Scientist: What is the target, and where does the antibody sit on it?

Colleague: It is a cohesin domain-containing protein from Acidobacteriota, and the site is a patch of beta strands with neighboring loops. All structures and outcomes here are computed predictions, not measurements.

Scientist: The target sequence is: MTQPAGSTFAVNVLLTGAQNVYSVPLQVSYDPKVLQVVNVSNGGLLSQDGQAVALVHRDDEQSGALQITATRPPGSAGISGQGAVVTLTFMAKASGQSTLTISKGGAKDPSMQSLPVSGAVATVTVQ

The starting antibody Fv, our first template, is: VH: DVQLQESGPGLVKPSQSLSLTCSVTGYSITSDGFWNWIRQFPGNKLEWMGYIRDDGSTRYNPSLKNRVSITRDTSKNQFFLKLNSVTAEDTARYYCTRTYPAFDYWGQGTLVTVSA VL: DIVMTQSQKFMSTSVGDRVSITCKASQNINTNLAWYQQKPGQSPKLLIYSASNRYTGVPDRFTGSGSGTDFTLTINNMKSEDLADYFCQQSGQYPFTFGAGTKLELK

The two are predicted to dock like this:
Amino acid sequence: MTQPAGSTFAVNVLLTGAQNVYSVPLQVSYDPKVLQVVNVSNGGLLSQDGQAVALVHRDDEQSGALQITATRPPGSAGISGQGAVVTLTFMAKASGQSTLTISKGGAKDPSMQSLPVSGAVATVTVQ
Amino acid sequence: DVQLQESGPGLVKPSQSLSLTCSVTGYSITSDGFWNWIRQFPGNKLEWMGYIRDDGSTRYNPSLKNRVSITRDTSKNQFFLKLNSVTAEDTARYYCTRTYPAFDYWGQGTLVTVSA
Amino acid sequence: DIVMTQSQKFMSTSVGDRVSITCKASQNINTNLAWYQQKPGQSPKLLIYSASNRYTGVPDRFTGSGSGTDFTLTINNMKSEDLADYFCQQSGQYPFTFGAGTKLELK
Repeated sequence: MTQPAGSTFAVNVLLTGAQNVYSVPLQVSYDPKVLQVVNVSNGGLLSQDGQAVALVHRDDEQSGALQITATRPPGSAGISGQGAVVTLTFMAKASGQSTLTISKGGAKDPSMQSLPVSGAVATVTVQ
Repeated sequence: DVQLQESGPGLVKPSQSLSLTCSVTGYSITSDGFWNWIRQFPGNKLEWMGYIRDDGSTRYNPSLKNRVSITRDTSKNQFFLKLNSVTAEDTARYYCTRTYPAFDYWGQGTLVTVSA
Repeated sequence: DIVMTQSQKFMSTSVGDRVSITCKASQNINTNLAWYQQKPGQSPKLLIYSASNRYTGVPDRFTGSGSGTDFTLTINNMKSEDLADYFCQQSGQYPFTFGAGTKLELK
């Protein structure tokens, strides 16, 4: 996707084929010279039954590593389906390209057992 | 507290150049950010004129057809608008703004009238 | 240039109402849309960025929604201090452009 410098835009982190997903810990890698993280918000998949989602995130602007954990309430069942786990809002800082990469990602069921996930890569071009 | 304030002549004759200054306090114009000029015409229409970035690079609205330049003086923490060959259609309130995450800080605006 | 259309120039409303202001882009701008409030004699103030994110200090009765070409600013539980002009602005393509504004008035 192409973005003007000085624009702010959103990207969804999608999970397809979710089966019994309770918690999604992930890391997003980006180029901090090109993009800046402005916000991280609930994407809707983990709350599609109306339950709240605990969303914890930490951004290391020096390395371009954004740590995120989205978790359903304690004692709740997992969610099955597909959709956005989180929405990432970036500002385009400078001309260039940034790849957005899930560099450390997974999904956990209510027993905290790992579930299969597919990685994602996206490219943002800033003009 | 970040504050922006516009200054310059309020009356300019047709065919002359309009020159405005934005004085910034509470934040360095060389720190991350985009420093814009936006004008508001009679009837409230807003027009983005261009920006100068924290690194000094510029981008302009092509509708201004090379009449516009934006410069800065980092030692005074100021950036400037110059608009050449003005006509009555350039009469507007001129604002300076910062971008992060959008136009979040605005000056109070200065009215510039172009009249013979 | 991308044209931003706010089809209603004026809207009459009452305190306590739910008010929806629309904005349409002439081309897809994804979520590259901001909303501004301007009161008489004041500079515009940022309300919403990236279509749905509230700027710091903005009351939660203001919500933004939409993507692509159709966008909405909603004010729940309208208050007298919310009487103002409202502008949308796209940043999906140079040059950045604004809608013509929607003025909220008391009924």

HC and LC mark heavy and light chain residues, numbered sequentially along each chain, and unmarked residues are the target's. What does HC D32G/HC P101A/LC G92N do?

Colleague: The modelled interaction stays about level, so the template stands. HC G32 gives up a salt bridge to K93, and LC N92 only grazes the target. The backbone hydrogen bond to T8 passes from HC P101 to HC A102, and LC S91 also bonds to T8, so gains may offset losses.

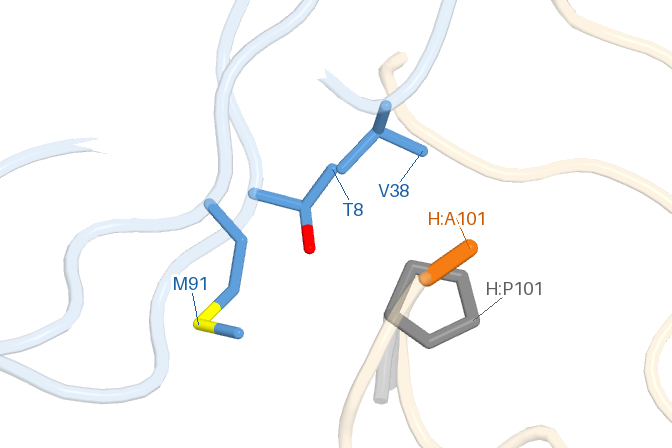
HC P101A near target T8, V38 and M91, with the old side chain gray, the new one orange and target residues blue. Here and below, any dashes link polar atoms that lie close in one sampled model; a bond that most other predictions lack is treated as absent in the text.

Scientist: And HC Y51N/LC N32H/LC Y49L?

Colleague: The modelled interaction gets much weaker. In the template, HC Y51 brushes A5, LC N32 hydrogen-bonds to Q3, and the framework residue LC Y49 lies against T8, V38 and T89. The variant cannot be placed reliably, so lost aromatic surface is only a possible cause.

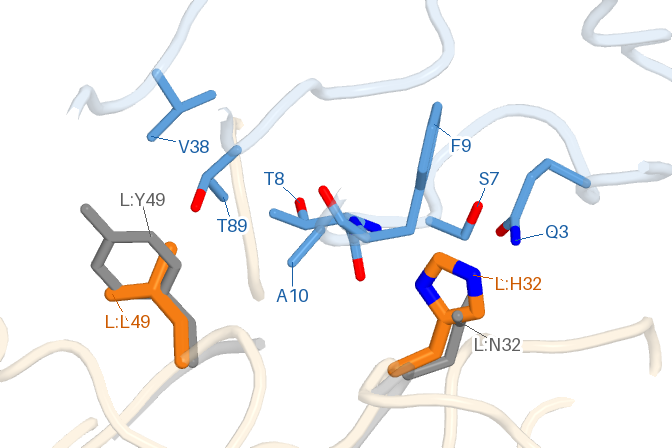
LC N32H/LC Y49L overlaid on the template's pose, near target Q3, T8, V38 and T89.

Scientist: What about LC Y49F/LC S50T/LC F96L?

Colleague: It gives a far weaker modelled interaction, with no dependable pose. These conservative mutations alter LC Y49 and LC S50, both against T8, and LC F96, against P4. Their effects cannot be separated.

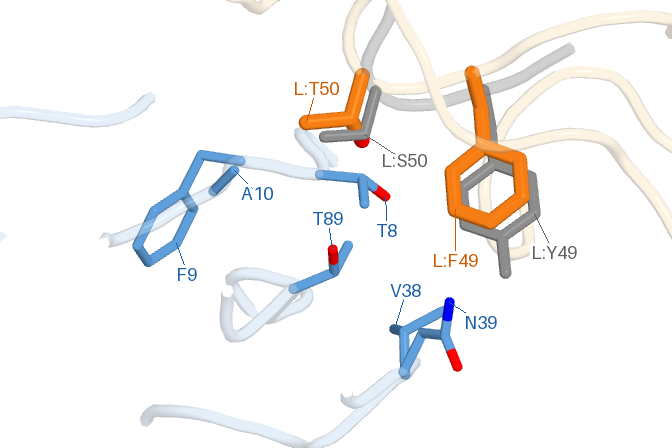
LC S50T/LC Y49F beside target T8, A10, V38 and T89.

Scientist: How does HC Y51H/HC T99D fare?

Colleague: The modelled interaction weakens sharply, and the placement is uncertain. HC Y51 only skims A5, as HC T99 does G6 and M91. A charge beside that uncharged patch could be costly, though the histidine may matter too.

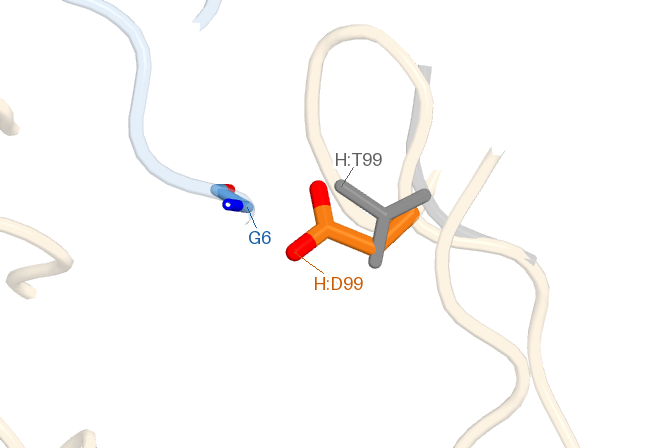
HC T99D overlaid on the template's pose, near target G6.

Scientist: What happens with HC D32V/HC R53W/LC Y94L?

Colleague: The modelled interaction gets much stronger, and this becomes the template. In CDR-H1, HC V32 trades the K93 salt bridge for contact with Q36. In CDR-H2, HC W53 keeps the hydrogen bond to the K93 backbone and rests against A5 instead of A94. LC L94 retains P4 but loses the tyrosine's bonds to the A5 and Q127 backbones. Meanwhile HC Y51 settles against A5 and bonds to its backbone, and HC R59 bonds to S95. A closer fit around A5 may explain the shared gain.

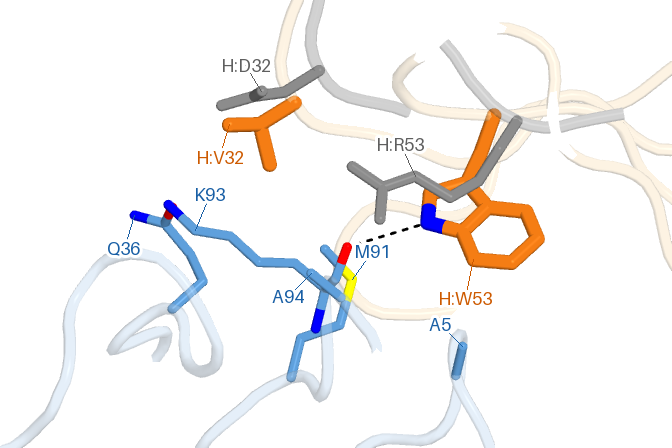
HC R53W/HC D32V with target A5, Q36, K93 and A94.

Scientist: And HC G33N/HC D54N/HC Y100F?

Colleague: That makes the modelled interaction much weaker. HC F100 meets Q36, V38 and M91 as the tyrosine does, and neither asparagine holds a steady contact. HC V32 shifts from Q36 to K93 and LC S50 loses T8, but these small changes hardly explain the drop.

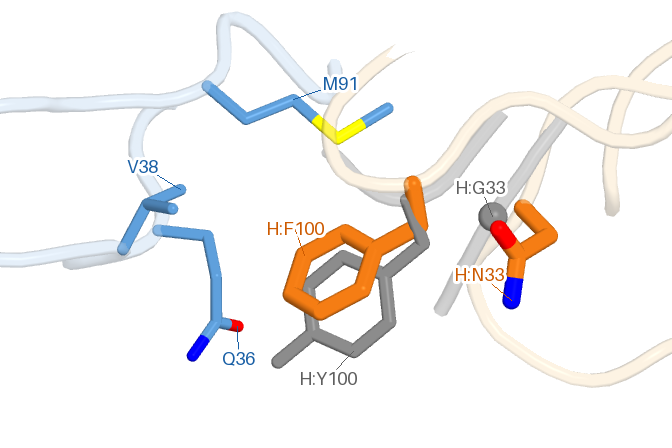
HC Y100F/HC G33N with target Q36, V38 and M91.

Scientist: What comes of HC F34L/LC S91D?

Colleague: A much weaker modelled interaction, without a trustworthy pose. The template's HC F34 spans A5, G6, M91 and K93, while LC S91 sits against S7. Leucine may cover less of that surface, and aspartate may bury a charge.

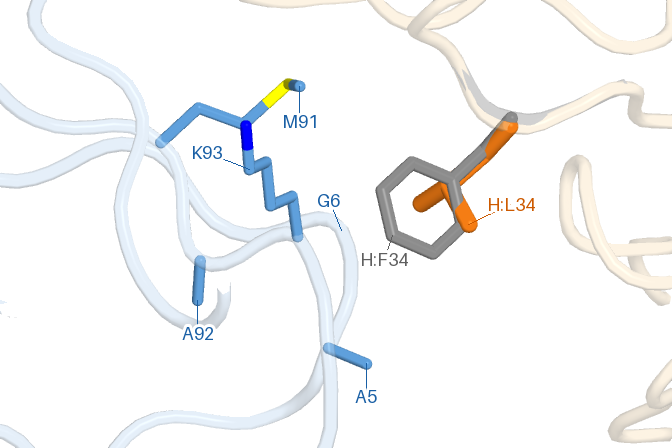
HC F34L overlaid on the template's pose, near target A5, G6, M91 and K93.

Scientist: How about HC W53F/HC T99V/HC Y100I?

Colleague: The modelled interaction is far weaker, and the new contacts are uncertain. Phenylalanine lacks the ring NH that HC W53 can offer the K93 backbone. The branched replacements in CDR-H3 might also fit poorly where HC Y100 covers Q36, V38 and M91.

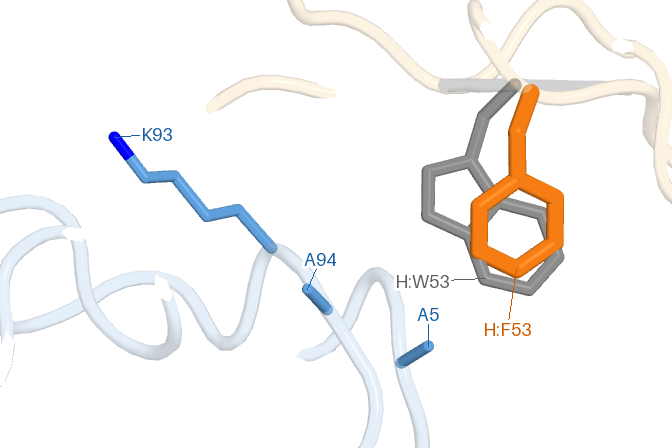
HC W53F overlaid on the template's pose, near target A5, K93 and A94.

Scientist: And HC F34N/LC S50R?

Colleague: This greatly weakens the modelled interaction, leaving no convincing pose. HC F34 loses its broad ring, and a long, charged arginine may crowd the spot where LC S50 meets T8 and bonds to the A10 backbone.

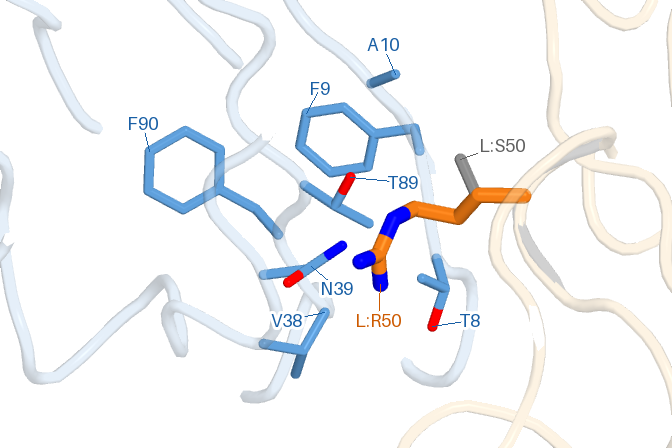
LC S50R overlaid on the template's pose, near target T8, F9 and A10.

Scientist: What does HC V32G/HC P101A/LC N32M do?

Colleague: The modelled interaction becomes much weaker, with no settled placement. In the template, HC V32 touches Q36, HC P101 engages T8 and V38, and LC N32 bonds to Q3. Since HC P101A is tolerated in the first variant, losing the valine or the amide seems the likelier cause.

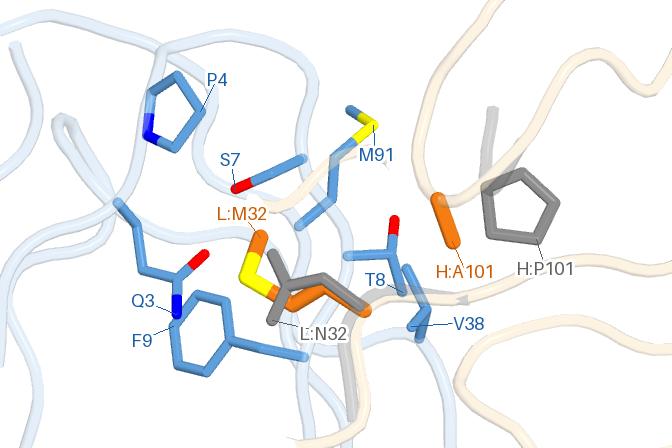
HC P101A/LC N32M overlaid on the template's pose, near target Q3, T8 and V38.

Scientist: What about LC S50E/LC N53A/LC L94I?

Colleague: Again the modelled interaction is far weaker. LC E50 lies along T8, F9 and A10, but the bonds from LC S50 and LC T31 to the A10 backbone disappear. LC A53 drops the bond to T89, while LC I94 keeps P4. An unpaired charge against the strand may contribute.

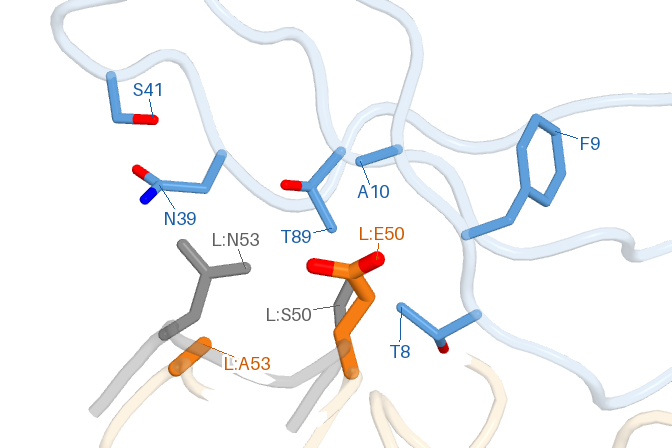
LC S50E/LC N53A with target T8, F9, A10 and T89.

Scientist: And HC P101A/LC S50T?

Colleague: The modelled interaction gets stronger, and both mutations enter the template. LC T50 loses serine's bond to A10 but lies along T8, F9 and A10. HC A101 only brushes T8 and V38, yet the backbones of HC Y100 and HC A102 now bond to T8, and HC Y100 also bonds to the V37 backbone. Removing proline may let CDR-H3 settle against the strand. Each mutation also appears in a much weaker variant, so context matters.

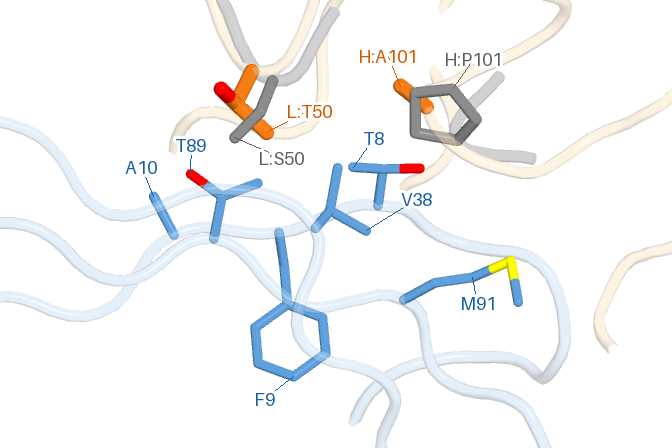
LC S50T/HC P101A with target T8, F9, A10 and V38.

Scientist: How does HC Y100W/LC N32G/LC S91N fare?

Colleague: It leaves the modelled interaction much weaker. HC W100 still covers Q36 and V38 but loses the hydrogen bonds to T8, Q36 and V37, and HC A102 lets go of T8. LC G32 loses the Q3 bond, while LC N91 stays against S7. The larger ring may disturb the loop's fit.

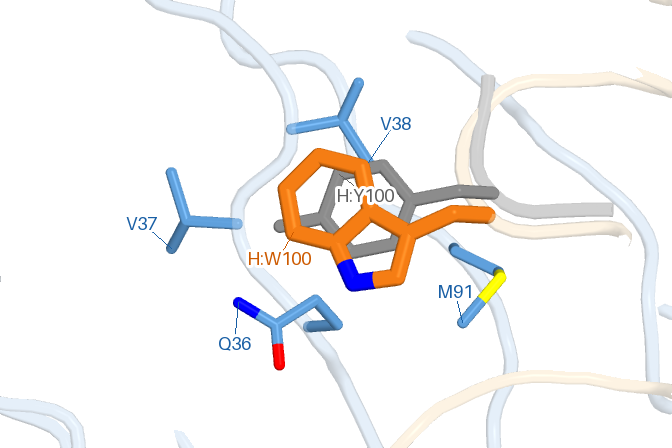
HC Y100W with target Q36, V37, V38 and M91.

Scientist: What happens with HC Y51G/LC Y49W?

Colleague: The modelled interaction weakens greatly, and no reliable pose emerges. Glycine removes the side chain that holds A5, and tryptophan may be too bulky where LC Y49 meets V38 and T89.

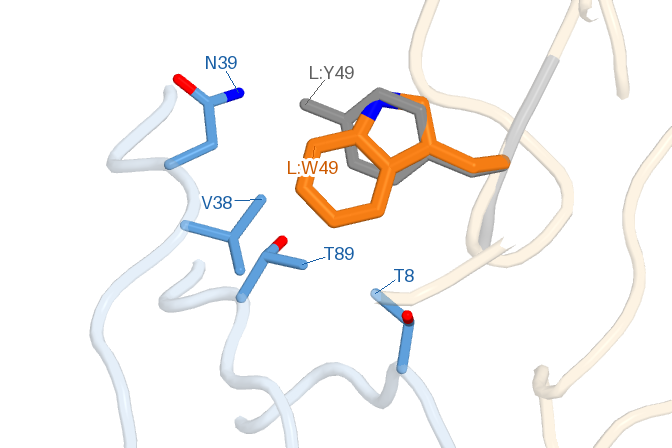
LC Y49W overlaid on the template's pose, near target V38 and T89.

Scientist: And HC A102T/LC N53I/LC S91G?

Colleague: The modelled interaction grows stronger, making this the template. HC T102 keeps the backbone bond to T8 and now nestles against that residue too. LC I53 gives up the T89 bond and only skims N39, S41 and T89, while LC G91 eases off S7. The closer fit at T8 is a plausible cause, though no variant isolates it.

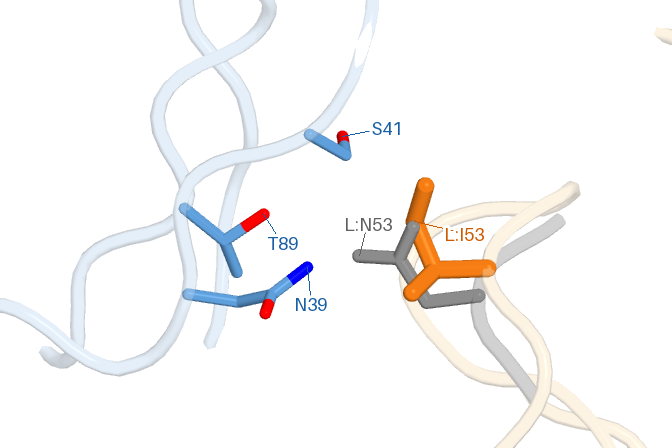
LC N53I with target N39, S41 and T89.

Scientist: What does HC F34L/LC N32P do?

Colleague: The modelled interaction gets weaker. HC L34 keeps A5, G6 and M91 but no longer reaches A92 or K93, and LC P32 exchanges the Q3 bond for contact with F9. HC V32 loses K93 and HC T102 loosens against T8. LC T31 gains a hold on A10, apparently too little to compensate.

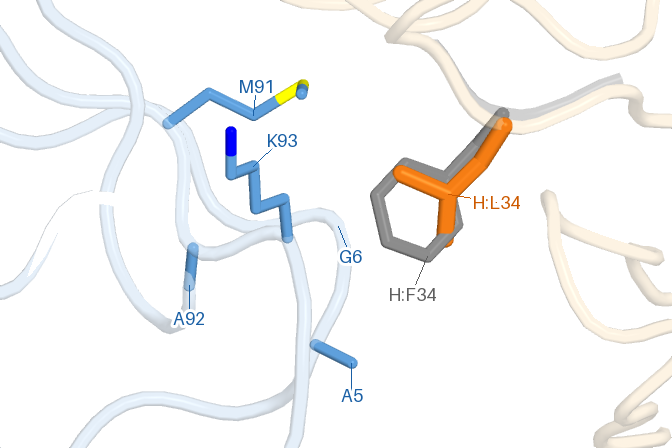
HC F34L with target A5, G6, M91, A92 and K93.

Scientist: How about HC Y51A/LC N32Y?

Colleague: The modelled interaction turns much weaker, with no credible pose. Alanine cannot reproduce the side-chain bond from HC Y51 to the A5 backbone, and tyrosine may crowd the place where LC N32 bonds to Q3.

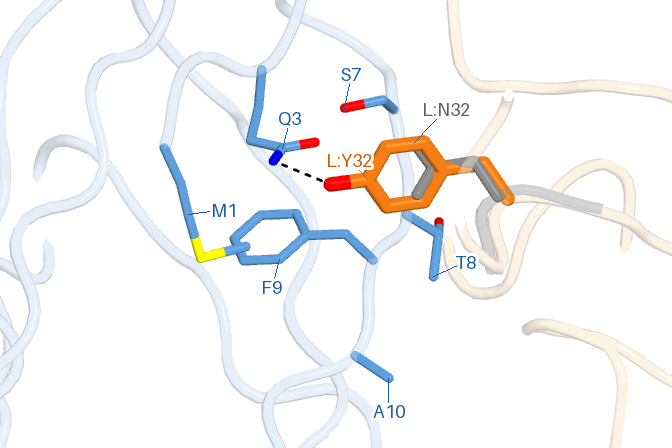
LC N32Y overlaid on the template's pose, near target Q3, S7 and F9.

Scientist: Which design comes out best overall?

Colleague: The one carrying HC D32V/HC R53W/HC P101A/HC A102T and LC S50T/LC N53I/LC S91G/LC Y94L. Its modelled interaction is much stronger than the starting design's, and its interface is predicted with confidence.

Its sequence is: VH: DVQLQESGPGLVKPSQSLSLTCSVTGYSITSVGFWNWIRQFPGNKLEWMGYIWDDGSTRYNPSLKNRVSITRDTSKNQFFLKLNSVTAEDTARYYCTRTYATFDYWGQGTLVTVSA VL: DIVMTQSQKFMSTSVGDRVSITCKASQNINTNLAWYQQKPGQSPKLLIYTASIRYTGVPDRFTGSGSGTDFTLTINNMKSEDLADYFCQQGGQLPFTFGAGTKLELK

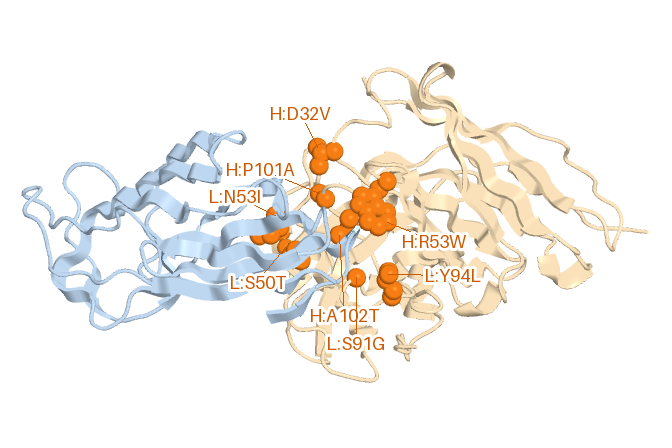
The whole final complex, with the target pale blue, the binder pale orange and side chains that differ from the start as orange spheres.

Scientist: So what does this target want from a binder?

Colleague: The predictions favor aromatics around A5 and K93: HC F34 for broad coverage, and HC Y51 and HC W53 for rings that also hydrogen-bond to the target's backbone. Modest nonpolar side chains suit HC V32, against Q36 and K93, and LC L94, against P4. The K93 salt bridge appears dispensable.

Around T8, they favor backbone bonds from CDR-H3, with HC Y100 also reaching Q36, V37 and V38, a small HC A101, and compact threonines at HC T102 and LC T50. They also favor keeping the LC N32 amide at Q3 and the LC Y49 ring at T89. HC R59 bonds to S95 and Q127, though no variant tests it.

The predictions disfavor new charges in place of HC T99, LC T50 or LC G91, and replacement of HC F34, HC Y51, HC Y100, LC N32 or LC Y49. Because every variant combines mutations, each single-position preference remains an inference.